Designing a helical minibinder against a clostridial flagellar assembly protein H

The site on flagellar assembly protein H from Clostridia posed a problem of mixed chemistry. Its helices presented isoleucines, alanine and glycine among polar and charged side chains, so a binder had to cover nonpolar surface without stranding groups that need water or a partner. All structures and binding effects here are model predictions, not experimental findings.

Target sequence: MGGKVLELESERLKAEGKAIGRAEGEAIGQARGEAIGQIQGEARLGSLITRLIQDQRTEEIPIVSVDSKRREQLYKEYGL

Starting binder: SVEEIVEKVRELKEELPPGSFSYIAKIVDALIKLYEKYKRGEVDEEKMRMTAEFILAIAEEALRKARQ

Backbone model:
């Protein structure tokens, strides 16, 4: 029981902390929704995301989901 | 918590139909390996949390589409 209440408070605190960066975060949130739809059909993008996680370059994941130039650069970098 | 997010991602992966979602399974496996490094103190907590939250959103959307 206590874990569920703490979980909800943790999510609320995350939302409040993001309020400061909300103006910049709105583009990232839209990017997540568009990227999620494309990932359904693109094994190549899934492979790129896997590599980014393995290399701990996770800040690139929202960017490559919406920036086709950056995505292609990283495809070349990883030989994908 | 980070652990709870990762656990939820693993659960959602098991609910996905086989076949066309195999790349999601690879992404989740990579997240789990990153989490093991995090437990050893090798990954920044905020980086781990942000990654887990993003992968959770990916898994949730994949499951939503699979049910349509």
């Amino acid at each position: 029981m206590g874990g569920k209440v703490l979980e909800l408070e943790s999510e609320r605190l995350k939302a409040e902390g993001k309020a400061i960066g909300r103006a910049e975060g709105e583009a990232i949130g839209q990017a997540r929704g568009e990227a999620i739809g494309q990932i359904q059909g693109e094994a190549r993008l899934g492979s790129l995301i896997t590599r980014l996680i393995q290399d701990q370059r996770t800040e690139e994941i929202p960017i490559v989901s919406v920036d086709s130039k950056r995505r292609e650069q990283l495809y070349k970098e990883y030989g994908l | 918590s980070v652990e709870e997010i990762v656990e939820k991602v693993r659960e959602l992966k098991e609910e996905l139909p086989p076949g066309s979602f195999s790349y999601i399974a690879k992404i989740v496996d990579a997240l789990i390996k990153l989490y093991e490094k995090y437990k050893r103190g090798e990954v920044d907590e905020e980086k781990m949390r942000m990654t887990a939250e993003f992968i959770l959103a990916i898994a949730e959307e994949a499951l939503r589409k699979a049910r349509q």

The three-helix starting design met the target through helices 2 and 3. Each mutant was made from, and compared with, the best design so far, called the template. Mutations always refer to the binder.

Mutant 1. E53N+I58R, both in helix 3, ranked about level with the template. E53 had only grazed target R32, whereas I58 had packed against target I36 and I39; neither replacement held a steady contact. The binder shifted, with F54 gaining target I49 while Y23 and T51 lost contacts, so gains and losses may have cancelled.

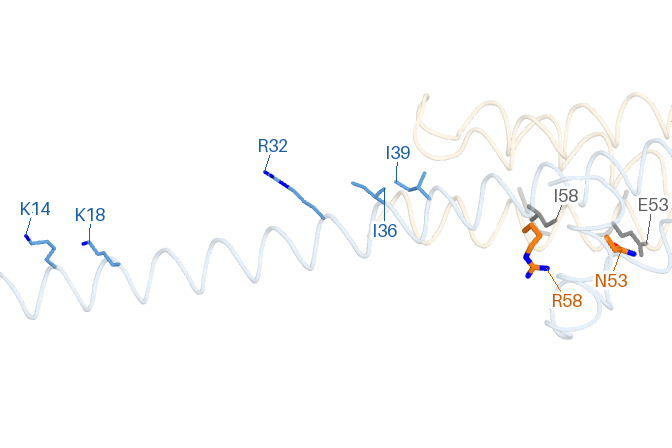
I58R and E53N with target R32, I36 and I39, showing old side chains in gray, new ones in orange and target residues in blue. Here and below, any dashes link polar atoms that lie close in one sampled model; the description keeps to bonds found in a majority of the models.

Mutant 2. F21K+I27F was predicted to bind worse. Loop residue F21 had only brushed target Q40, but I27 in helix 2 had rested on target G46 and I49. No reliable pose emerged. A rigid ring may have fitted poorly there, though the lysine could also have contributed.

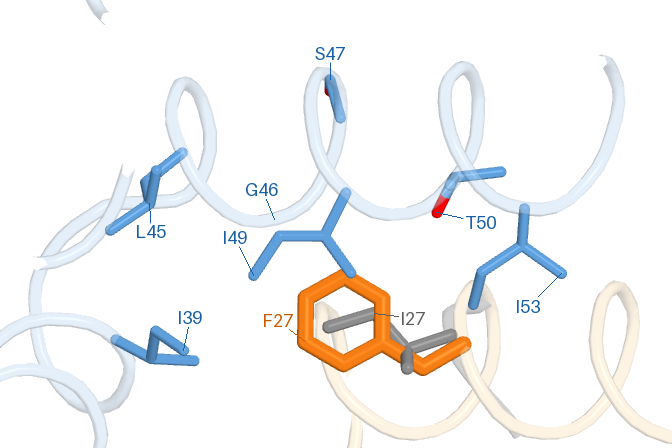
I27F overlaid on the earlier pose, with target G46 and I49.

Mutant 3. Y23L+R49K was a poorer predicted binder, and its placement was uncertain. Y23 in helix 2 had hydrogen-bonded to the backbone of target I39 and Q40 and packed against both, plus A43 and G46. R49 in helix 3 had no stable contact, making the lost tyrosine the likelier cause.

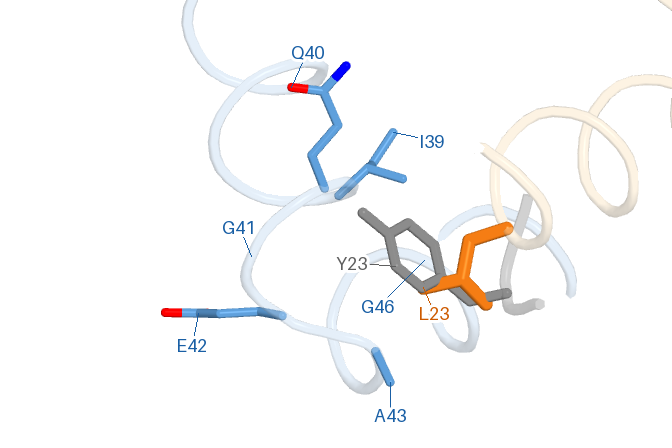
Y23L with target I39, Q40, A43 and G46.

Mutant 4. R49Y left predicted binding essentially unchanged. Neither side chain at this helix 3 position engaged the target steadily, which probably explained the tolerance.

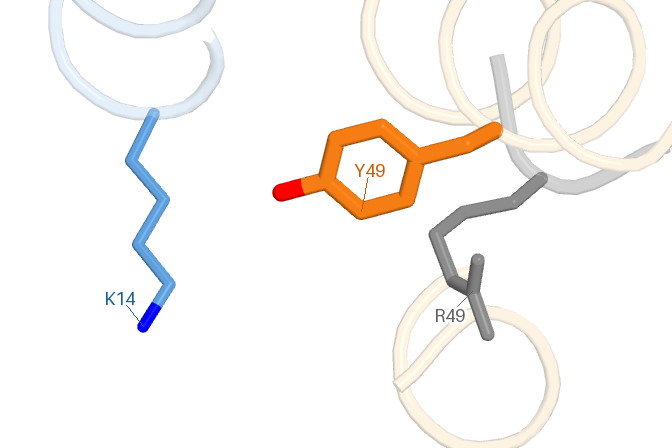
R49Y with target K14.

Mutant 5. I27A+T51I was far less likely to bind, by the model, and could not be placed with confidence. Alanine removed most of the side chain that had covered target G46 and I49. Isoleucine in helix 3 added bulk and removed the hydroxyl of T51, which had hydrogen-bonded to target T58. Either could have been costly.

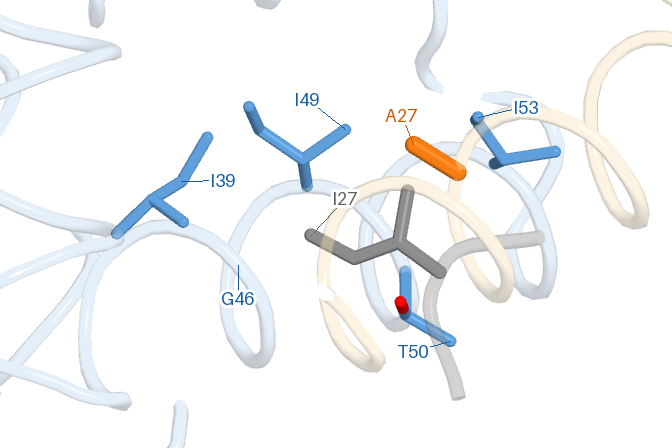
I27A with target G46 and I49.

Mutant 6. E42H made no appreciable difference to the ranking. This binder loop position merely skimmed target Q56 before and after, so its charge seemed to matter little.

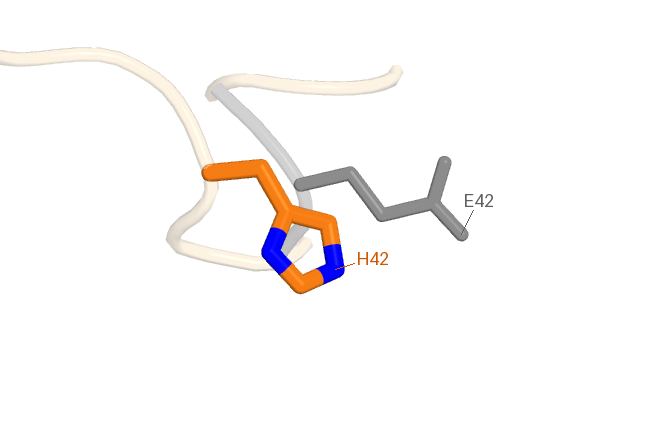
E42H, with no target residue close enough to be drawn.

Mutant 7. I5L+Y23L was predicted to diminish binding. I5 in helix 1 had made no lasting target contact, and again no dependable pose was found. Two losses sharing Y23L suggested that leucine could not replace the tyrosine's broad ring and hydroxyl.

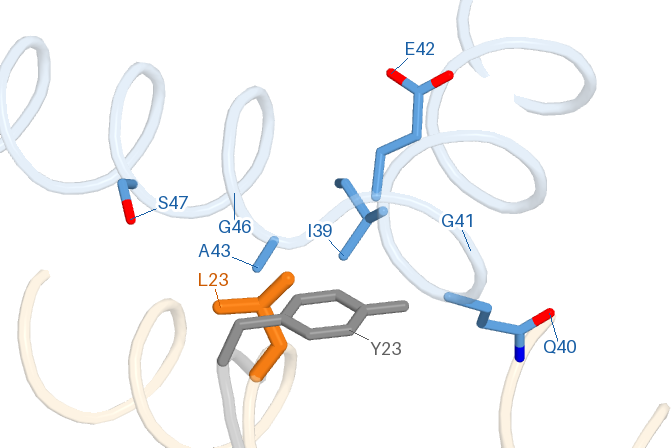
Y23L with target I39, Q40, A43 and neighbouring residues.

Mutant 8. Y23F+A30G, both in helix 2, ranked lower, with the docking left unresolved. Phenylalanine kept the ring but lacked the hydroxyl for bonding to the target backbone. Glycine removed the methyl group that had touched target I53 and may have loosened the helix. The two effects could not be separated.

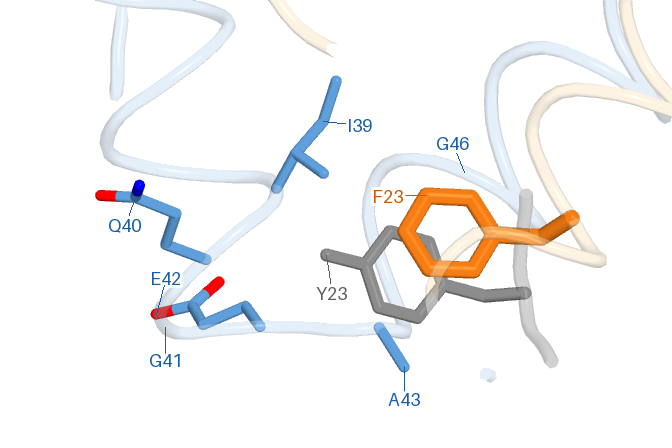
Y23F with target I39, Q40, A43 and G46.

Mutant 9. L31E was predicted to bind far worse and yielded no trustworthy pose. L31 in helix 2 had only grazed target I53, too little contact to explain the drop. The carboxylate may have been buried beside that isoleucine or disturbed the binder's own core.

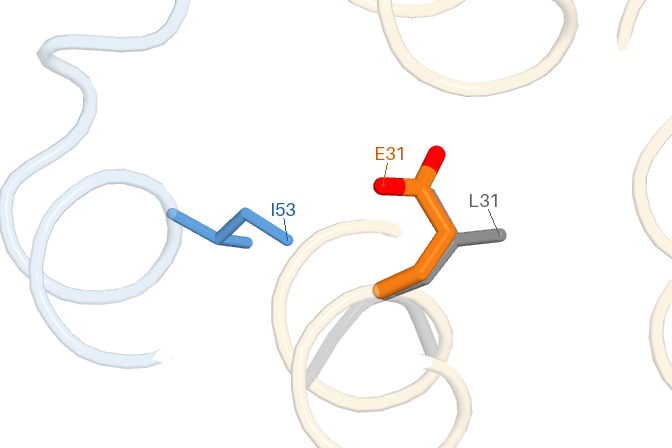
L31E overlaid on the earlier pose, with target I53.

Mutant 10. F21Y+K47R was about as likely to bind as the template, by the model. Loop position 21 still only brushed target Q40. In helix 3, R47 kept the lysine's hydrogen bond to the target Q56 backbone, adding another to T58 and a salt bridge with E59. Solvent exposure may have made these bonds worth little.

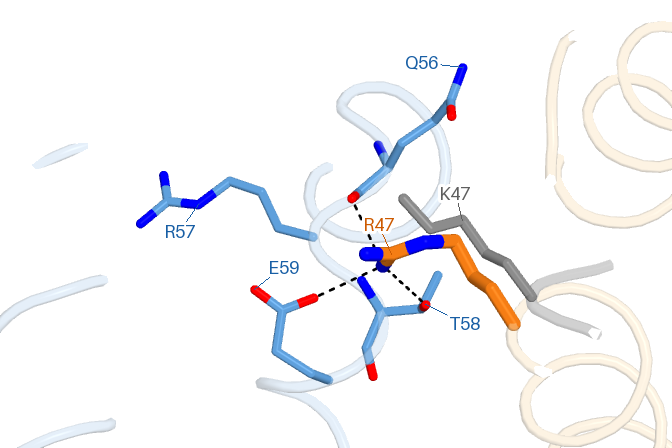
K47R with target Q56, T58 and E59.

Mutant 11. E61K scarcely altered predicted binding. This helix 3 residue kept its packing on target I36 and reached Q40 as well, but the charge reversal brought no clear benefit. The starting design remained the template.

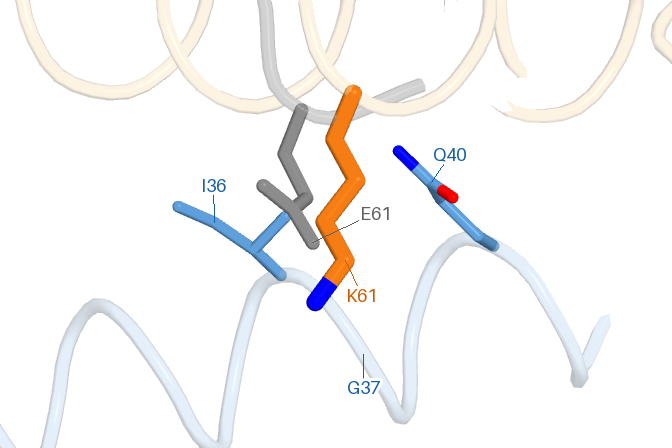
E61K with target I36 and Q40.

Mutant 12. A30D+L31E was a far poorer predicted binder, with no well-defined pose. It put two carboxylates on helix 2 where nonpolar residues had faced target I53, probably an expensive place to strip them of water. L31E alone had already caused a large drop, so the cost of A30D was unknown.

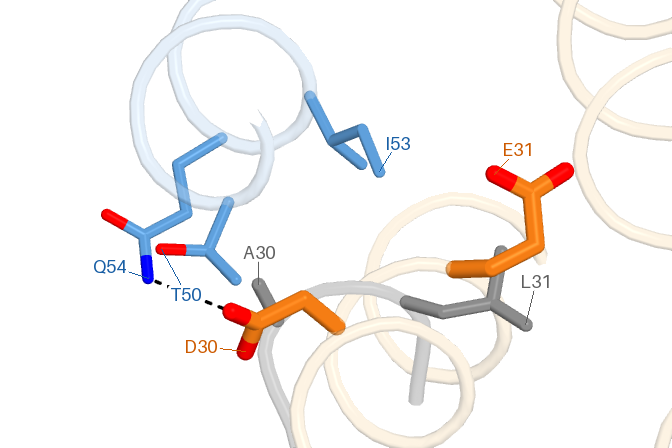
A30D and L31E with target T50, I53 and Q54.

Mutant 13. I58K was predicted to boost binding and became the template. The helix 3 lysine gave up packing on target I36 and I39 and found no steady partner. The binder shifted: K26 hydrogen-bonded to target S47, while Y23 lost its packing on target I39 and A43, and T51 its hydrogen bond to target T58. The gain may have come from this repositioning, but mutant 1, with arginine here, had also shifted without benefit, so the contacts did not fully explain it.

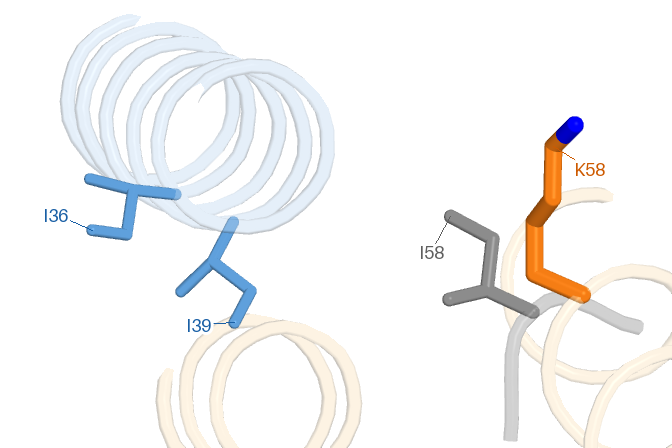
I58K with target I36 and I39.

Mutant 14. I27M+L34Q, both in helix 2, ranked higher and was carried forward. M27 still covered target G46 and I49, its flexible chain perhaps fitting where a ring or a lone methyl group had not. Q34 kept the leucine's packing on target I53 and turned a nonpolar contact with target Q56 into a hydrogen bond. Elsewhere, binder Y23 regained target A43, M50 reached P62 and K65 formed a salt bridge with E42, while the K26–S47 and A30–T50 contacts disappeared. Neither mutation could be credited alone.

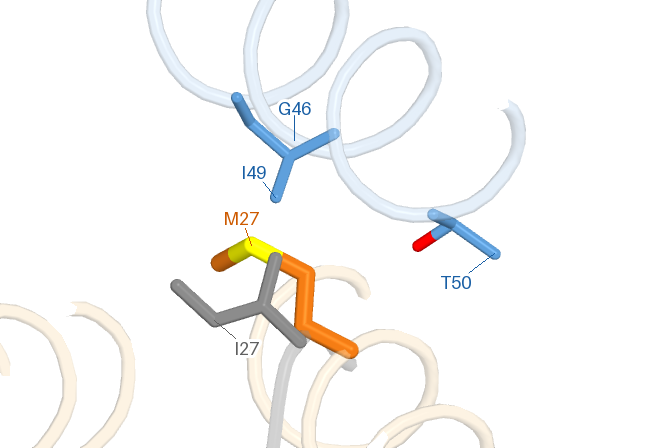
I27M with target G46, I49 and T50.

Mutant 15. K26D+T51V was predicted to bind better and became the next template. Position 26 in helix 2 only skimmed target T50 with either charge. In helix 3, V51 retained packing on target I53 and T58 and added I61. With the threonine's hydrogen bond already gone, a similarly sized nonpolar residue plausibly suited this patch, though K26D may have helped too.

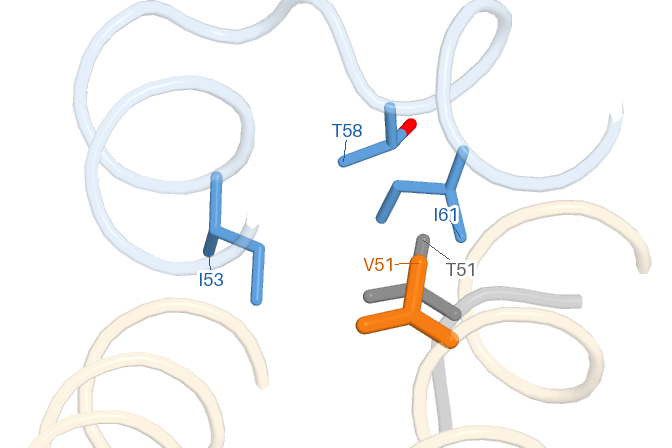
T51V with target I53, T58 and I61.

Mutant 16. M50F+A66F, both in helix 3, was less likely to bind, by the model. M50 had spanned target T58, I61 and P62, whereas F50 held only the last two. Position 66 stayed out of steady contact. The stiffer ring at 50 may have followed the surface less well.

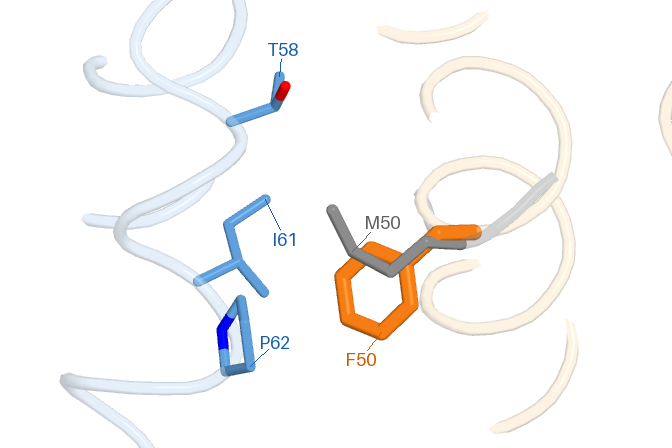
M50F with target T58, I61 and P62.

Mutant 17. K39R+K65R ranked about the same as the template. Position 39 in helix 2 had no regular target partner, and 65 in helix 3 only brushed target Q38 and E42, before and after. Both swaps preserved charge and apparently changed little.

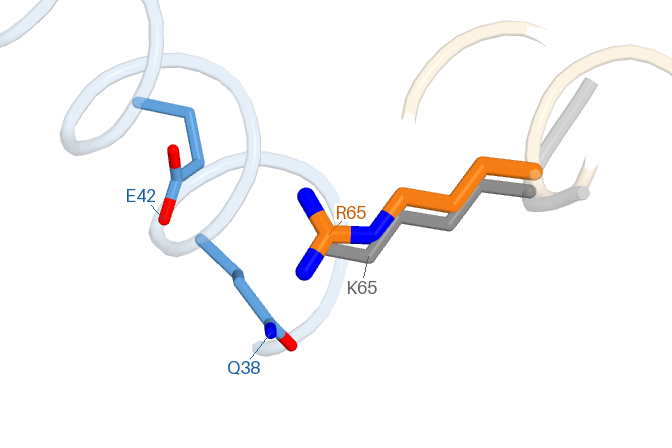
K65R with target Q38 and E42.

The best design was mutant 15, carrying K26D+I27M+L34Q+T51V+I58K. It ranked far above the start and had a confidently predicted interface.

Final binder: SVEEIVEKVRELKEELPPGSFSYIADMVDALIKQYEKYKRGEVDEEKMRMVAEFILAKAEEALRKARQ

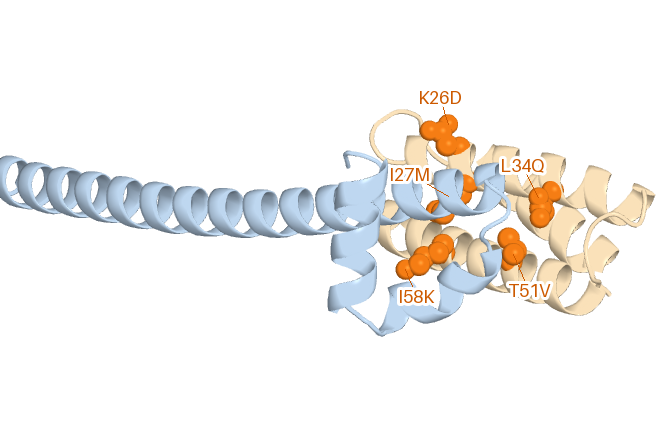
The final complex, with the target pale blue, the binder pale orange and side chains that differ from the start as orange spheres.

The predictions favored nonpolar cover over the middle of the site, with flexible or compact side chains. Binder M27 lay on target G46 and I49, A30 on I53, and V51 on I53, T58 and I61. Binder M50 spanned target T58, I61 and P62, while F54 covered I49 and I61. Tyrosine was favored at binder position 23, finally packing on target E42 and A43, although it was never mutated alone.

Polar residues suited the margins. Binder Q34 hydrogen-bonded to target Q56, and K58 formed a salt bridge with target E42 in the final model. Binder E61 sat near that same glutamate, a possible repulsion not tested in the final pose.

The clearest thing to avoid was glutamate at binder position 31. Paired mutations also argued, less firmly, against phenylalanine or alanine at 27, glycine at 30, phenylalanine at 50 and isoleucine at 51. Extra polar contacts at the periphery did not by themselves improve predicted binding.